A nanobody against a Burkholderiaceae AIG2-like protein

A glutamate in a loop of the target lay where an arginine, a tyrosine and another glutamate from the binder converged. The target was a gamma-glutamylcyclotransferase AIG2-like domain-containing protein from Burkholderiaceae, and the binder was a nanobody. Nothing was measured in a laboratory: every structure and every effect was computed.

Target sequence: MPRVFVYGTLRAGEVNDLNRAATRHGIEAPTLVGTGTIAGRLYDFGTYPGLVLDAAAGPVAGDIYDIPDALLPVLDEIEEVYPGQATLFVRETQPVALAGAATDCLLYPVADSAVTGLVCIDSGDWVAYRRARDAAAA

Starting nanobody: ELQLVESGGGLVQAGGSLTVSCAASGFTVGSYEMHWSRQAPGKERELVATIPIYGNAVYADTVKGRFTISRDNAKNTLYLQMNSLKPEDTAMYYCARRLEPKSTEYYWGQGTQVTVSG

The predicted pose of the binder on its target:
């Protein structure tokens, strides 16, 4: 059962919640393991964030799920992980902090070159940032 | 209703240049991540260029350095400038937008044919 770290719109309660994706594709629901962090920089791409991995940076918050094997190709499709093609996100395996220990997770970062000139989400928390941004626009 | 209409395709000699366009209606191109894909006969559709709402465009390895995706928000139009064209670039070129952010479904145009001879 693959373990994944989601830091943006796939997070619980967000617009593309991973549970909703599983239901839409007729796949068994993923199991929420908990919340965790990874060192990096989080940027606002407008309707979703992008994570640049950076061991020297502060924590980026996310949800950790154990997912059915069948859900992994769906995540790759959502993130457009097509080798050699014009994809913004890539799939990597990285240690993610969970309850004071590291656990290896699949995640979908962007390259540093993709974020030039973008607004950095200083808190490292997409959900909090999105809620504040939506409240200010109201 | 949402529409994507590609144009500007044609026959061009190898080493030449061509720009294809995608006129959008029903939404604002500047508010969405936009894509160009291509499909050669007997091949699967390939994502060749992506322009996010913010940030830098990304390209397929096979076109990097030769193709440039851009948009003109005032004209609500997406462009693909193709330089140093090769016979391998011969394909139907489609602009596309996801139905929603991170959706697996897309709106596609009808495509415009690019044929590179020689």
């Amino acid at each position: 059962m693959p373990r994944v770290f989601v830091y943006g719109t796939l997070r619980a309660g967000e617009v593309n919640d991973l549970n909703r994706a599983a239901t839409r594709h007729g796949i068994e629901a993923p199991t929420l393991v908990g919340t965790g962090t990874i060192a990096g920089r989080l940027y606002d791409f407008g309707t979703y964030p992008g994570l640049v991995l950076d061991a020297a940076a502060g924590p980026v918050a996310g949800d950790i799920y154990d997912i059915p094997d069948a859900l992994l190709p769906v995540l790759d499709e959502i993130e457009e992980v097509y080798p050699g093609q014009a994809t913004l996100f890539v799939r990597e395996t990285q240690p993610v902090a969970l309850a004071g220990a590291a656990t290896d997770c699949l995640l979908y970062p962007v390259a540093d070159s993709a974020v030039t000139g973008l607004v950095c989400i200083d808190s490292g928390d997409w959900v909090a940032y999105r809620r504040a941004r939506d409240a200010a626009a109201a | 209703e949402l529409q994507l209409v590609e144009s500007g395709g044609g026959l061009v000699q190898a080493g030449g240049s061509l720009t294809v366009s995608c006129a959008a209606s029903g939404f604002t191109v500047g508010s969405y991540e936009m894509h160009w894909s291509r499909q050669a006969p007997g091949k699967e559709r390939e994502l060749v260029a992506t322009i996010p709402i913010y940030g830098n465009a990304v390209y397929a390895d096979t076109v990097k350095g030769r193709f440039t995706i851009s948009r003109d928000n005032a004209k609500n139009t997406l462009y693909l400038q193709m330089n140093s064209l090769k016979p391998e670039d011969t394909a139907m070129y489609y602009c596309a937008r996801r139905l929603e952010p991170k959706s697996t479904e897309y709106y596609w145009g009808q495509g415009t044919q690019v044929t590179v001879s020689g």

Residues were numbered sequentially along each chain, not by an antibody convention. The loop glutamate was target E80, which followed E77, I78 and E79 in an acidic stretch facing the nanobody's third hypervariable loop, CDR3. The binder's CDR2 reached target F45 to T47 and S113, and joined the framework in holding the target loop from G84 to L88. Each variant was made from the best design so far, called the reference, and compared with it.

The first variant was K102D/Y106P, with both edits in CDR3. Binder K102 had lain against target N16, Y48, I78 and F89 and formed a salt bridge with E79, while binder Y106 had hydrogen-bonded to target E80. The pair was expected to reduce affinity sharply, and no reliable binding mode emerged. Aspartate may have been repelled by the acidic stretch, and proline could not replace the tyrosine's hydrogen bond, but their effects were not separated.

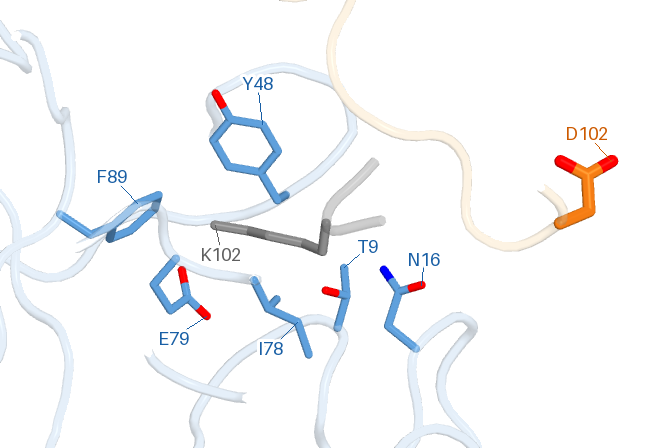
K102D overlaid on the reference pose, with the old side chain in gray, the new one in orange and target residues, including N16, Y48, I78 and E79, in blue. Here and below, any dashes link polar atoms that lie close in one sampled model; the text goes by what most predictions agree on, which may be fewer bonds.

In G55L/R98F, the CDR2 glycine had only grazed target A114 and L118, whereas the CDR3 arginine had made a salt bridge with target E80 and a hydrogen bond to the I78 backbone. By the model, this variant was far less likely to bind. Its placement was uncertain. Losing the charge that paired with E80 was a plausible cause, although leucine might also have crowded the space around the former glycine.

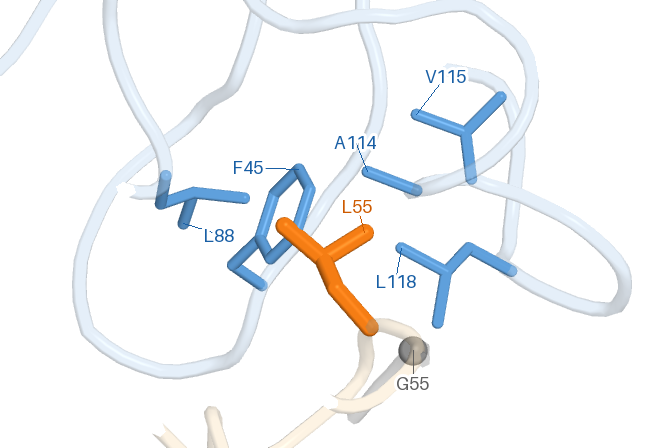
G55L overlaid on the reference pose, near target F45, A114 and L118.

Y59S/P101M altered a CDR2 tyrosine in faint contact with target Q85 and A86, and a CDR3 proline that had rested on target T47 while its backbone hydrogen-bonded to N16. These edits were expected to hurt. No dependable complex was available to explain why, but proline restricts the backbone, and its removal may have loosened CDR3.

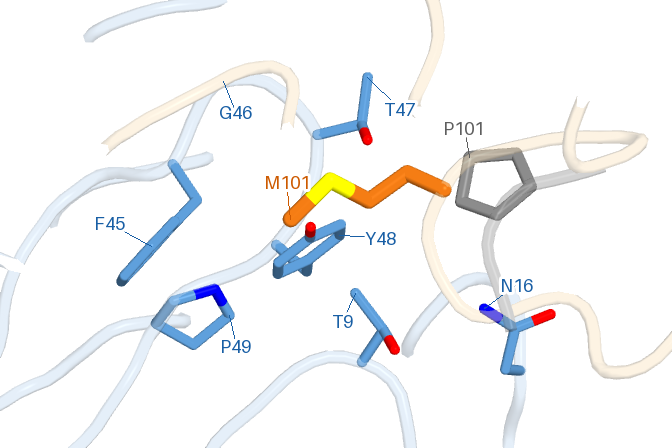
P101M overlaid on the reference pose, beside target N16, T47 and Y48.

E33V/N56M replaced two polar side chains. Binder E33, in CDR1, had hydrogen-bonded to target Y48 while sitting near the like charge of E80; binder N56, in CDR2, had bonded to the backbone of target S113. A large loss of affinity was expected, and the nanobody could not be placed with confidence. Any relief of repulsion was perhaps outweighed by giving up those hydrogen bonds.

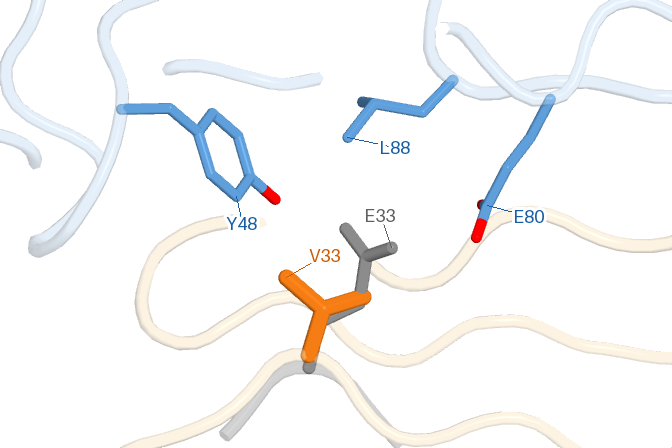
E33V with target Y48, E80 and L88.

The single edit T104I changed a CDR3 threonine that had leaned on the target helix at E77 and I78. It was expected to enhance affinity, and the variant became the reference. Isoleucine kept those neighbors and also reached target H25, while binder K102 stopped packing against target E79 but retained the salt bridge. A somewhat larger, nonpolar side chain with the same branching probably covered this helical surface better.

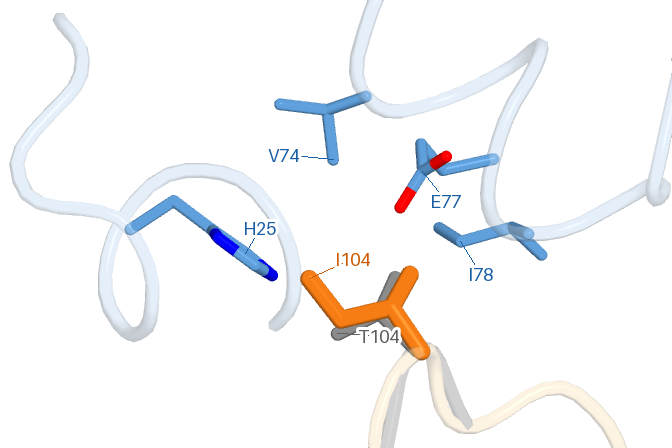
T104I with target H25, V74, E77 and I78.

With I104 carried forward, Y54S/V58H edited CDR2. Binder Y54 had covered target F45, G46 and L118, and binder V58 had nestled against target A86, T87 and L88. The model made this variant much less likely to bind and gave it no clear orientation. Serine offered little of the ring's surface, and histidine put a larger, polar group in the valine's place, so either could have been responsible.

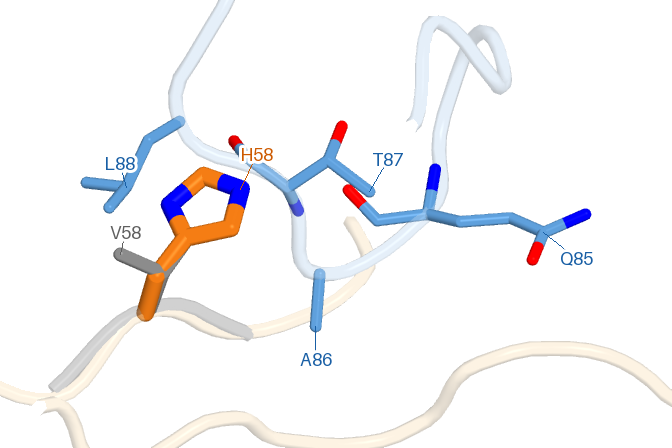
V58H overlaid on the reference pose, against target Q85, A86, T87 and L88.

Y106I exchanged the CDR3 tyrosine that had hydrogen-bonded to target E80. This edit alone was expected to hurt badly. Isoleucine found no lasting contact with the target. Binder R98 also lost its bond to the target I78 backbone, and binder K102 its packing on target N16, although binder E33 gained packing on target Y48. The tyrosine seemed both to engage E80 and to help position the rest of CDR3.

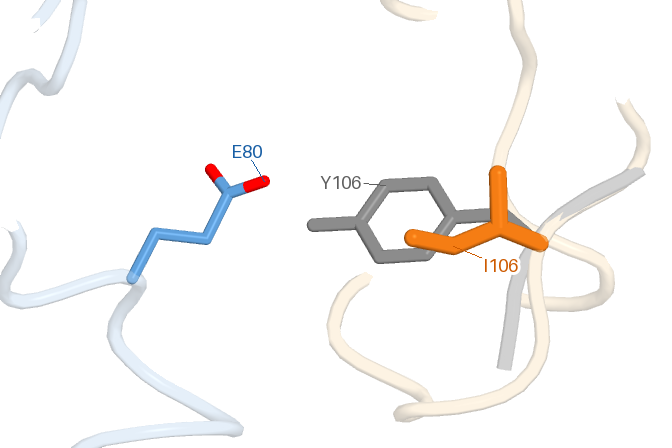
Y106I with target E80.

Y54F/I104W removed the hydroxyl from the CDR2 ring lying over target F45, G46 and L118, and enlarged the CDR3 residue touching target H25, E77 and I78. Affinity was expected to fall steeply, and no trustworthy arrangement was found. Tryptophan may have been too bulky for the helical patch, but a role for the hydroxyl could not be excluded.

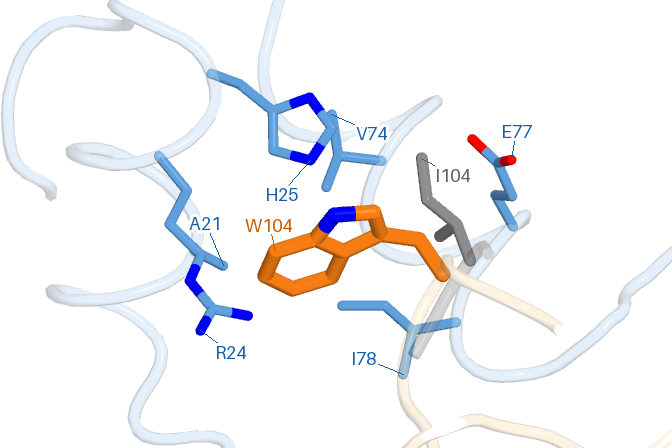
I104W among target R24, H25, V74, E77 and I78.

V58M/K102L changed the binder valine beside target A86 to L88, together with the lysine that had paired with target E79 amid N16, Y48, I78 and F89. Binding was far less likely by the model, and the geometry remained unresolved. Leucine could imitate the lysine's hydrocarbon stem but not its charge, and methionine may have been too long for the valine's site.

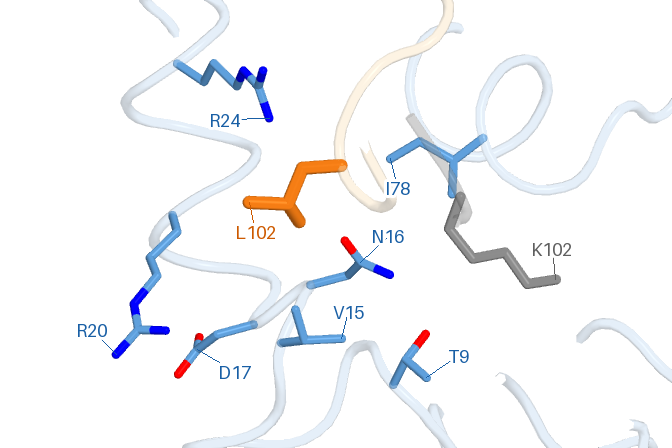
K102L overlaid on the reference pose, near target N16, D17, R20 and I78.

I53R placed a long, positive side chain in CDR2, where isoleucine had merely brushed target F45 and T47. The edit was expected to reduce affinity greatly. The arginine formed a salt bridge with target E80, but the nanobody sat differently on the target. Reaching that glutamate may have come at the expense of the original fit, a reminder that a new salt bridge need not improve an interface.

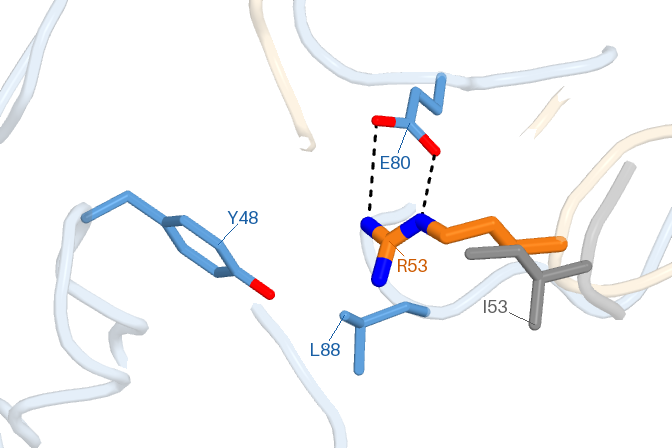
I53R with target Y48, E80 and L88, the earlier binder overlaid on the variant's pose.

V58L added one carbon to the CDR2 side chain that had fitted against target A86, T87 and L88. By the model, the nanobody became much less likely to bind, with no well-defined position. Nearby binder residues L47, T50 and D61 had all hydrogen-bonded to the backbone of the same target loop, so a longer, differently branched side chain may have prevented that close approach.

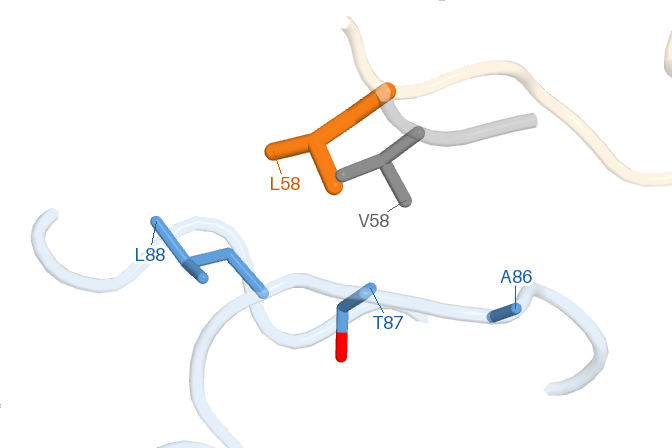
V58L with target A86, T87 and L88.

I53R/K102H combined arginine at the binder position skimming target F45 and T47 with histidine in place of the lysine paired to target E79. Together they were expected to hurt severely. Binder R53 again bridged to target E80 in an altered pose. Binder H102 lay against target Y48, E79 and F89, hydrogen-bonding to E79 and, through its backbone, to N16. Since I53R had been damaging alone, the histidine's own effect remained unclear.

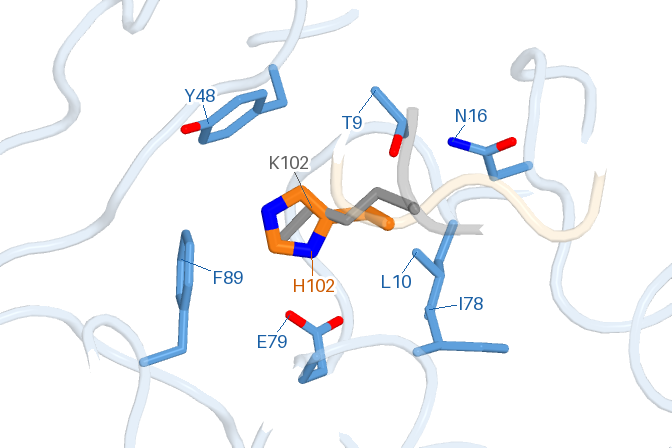
K102H among target N16, Y48, I78, E79 and F89.

E33Y put an aromatic ring in place of the CDR1 glutamate that had bonded to target Y48 close to E80. A large reduction in affinity was expected, and the model settled on no convincing complex. Removing the negative charge was evidently not sufficient, possibly because the rigid ring did not fit.

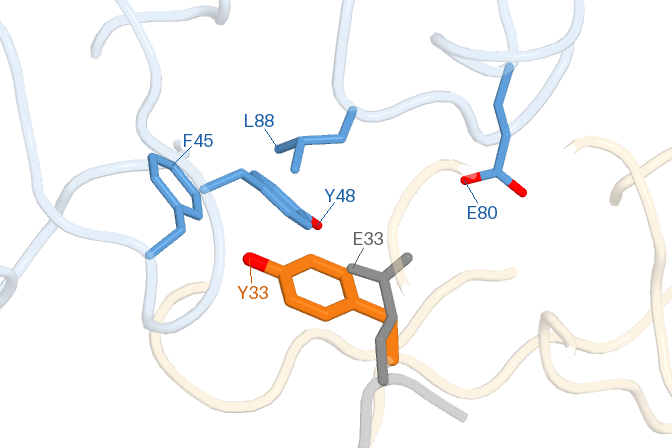
E33Y with target F45, Y48, E80 and L88.

N56S shortened the CDR2 side chain that had hydrogen-bonded to the backbone of target S113. This left the nanobody far less likely to bind, by the model, and its location was in doubt. Serine can also form hydrogen bonds, but it may have lacked the reach or geometry of the asparagine amide.

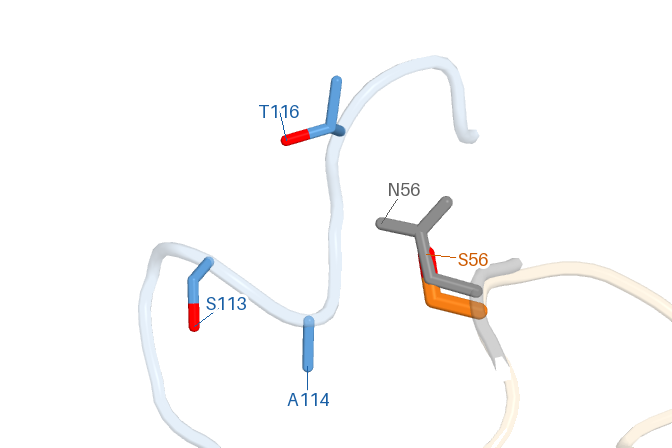
N56S with target S113, A114 and T116.

Y54R/N56G replaced both the binder ring over target F45, G46 and L118 and the asparagine bonded to target S113. The combination was expected to hurt greatly. Binder R54 kept the ring's neighbors and formed a salt bridge with target D44, but approached the positive target R133. Binder G56 made a backbone-to-backbone hydrogen bond with target A114, while binder V58 lost its packing on target T87. Repulsion and the missing amide may have cost more than the new bonds supplied.

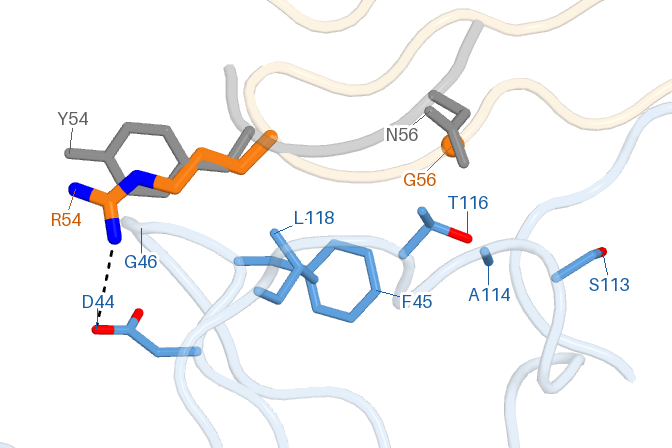
Y54R/N56G with target D44, F45, G46, S113, A114 and L118.

E33M/I53T changed the CDR1 glutamate bonded to target Y48 near E80, and the CDR2 isoleucine at the fringe of target F45 and T47. The pair was expected to help, and both edits were kept. Binder M33 only lightly touched target Y48, E80 and L88, and binder T53 had no persistent partner. Binder R98 moved its hydrogen bond from the backbone of target I78 to that of E77, while binder V58 lost its packing on target L88 and binder P101 its bond to target N16. These contacts did not readily explain the gain. Methionine may have relieved repulsion while adapting to the space better than tyrosine, but neither edit was tested alone.

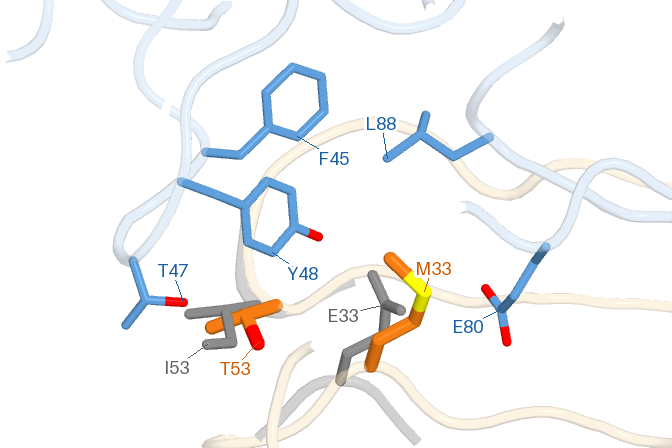
E33M/I53T with target F45, T47, Y48, E80 and L88.

The best design overall was therefore E33M/I53T/T104I. By the model, it was far more likely to bind than the starting nanobody, although its interface was predicted with only moderate confidence.

Final nanobody: ELQLVESGGGLVQAGGSLTVSCAASGFTVGSYMMHWSRQAPGKERELVATIPTYGNAVYADTVKGRFTISRDNAKNTLYLQMNSLKPEDTAMYYCARRLEPKSIEYYWGQGTQVTVSG

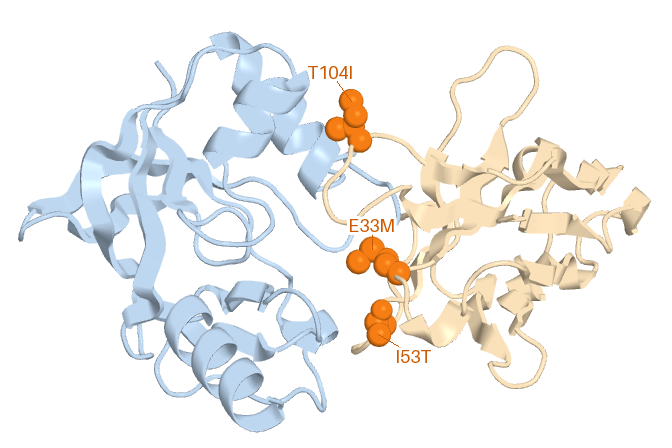
The final complex, with the target in pale blue, the binder in pale orange and the E33M/I53T/T104I side chains as orange spheres.

The predictions favored a binder that met the target's acidic stretch with positive charges and hydrogen-bond donors: binder K102 for target E79, and binder R98, Y106 and H35 for target E80. Of these, only Y106 was tested alone. They also favored a medium-sized nonpolar side chain at binder position 104, against target H25, E77 and I78. In CDR2, they preferred a compact valine at 58, an asparagine at 56 to reach the target backbone and, on the evidence of paired edits, a tyrosine at 54. The unedited binder residues E46, L47, T50, A60 and D61 held the target loop around Q85.

Near target Y48, the preferred combination was an uncharged, flexible methionine at binder position 33 with a small threonine at 53. The changes to avoid, as modelled, were tyrosine at 33, arginine at 53, extra bulk at 58, a shorter side chain at 56, and stripping CDR3 of its polar partners for target E79 and E80.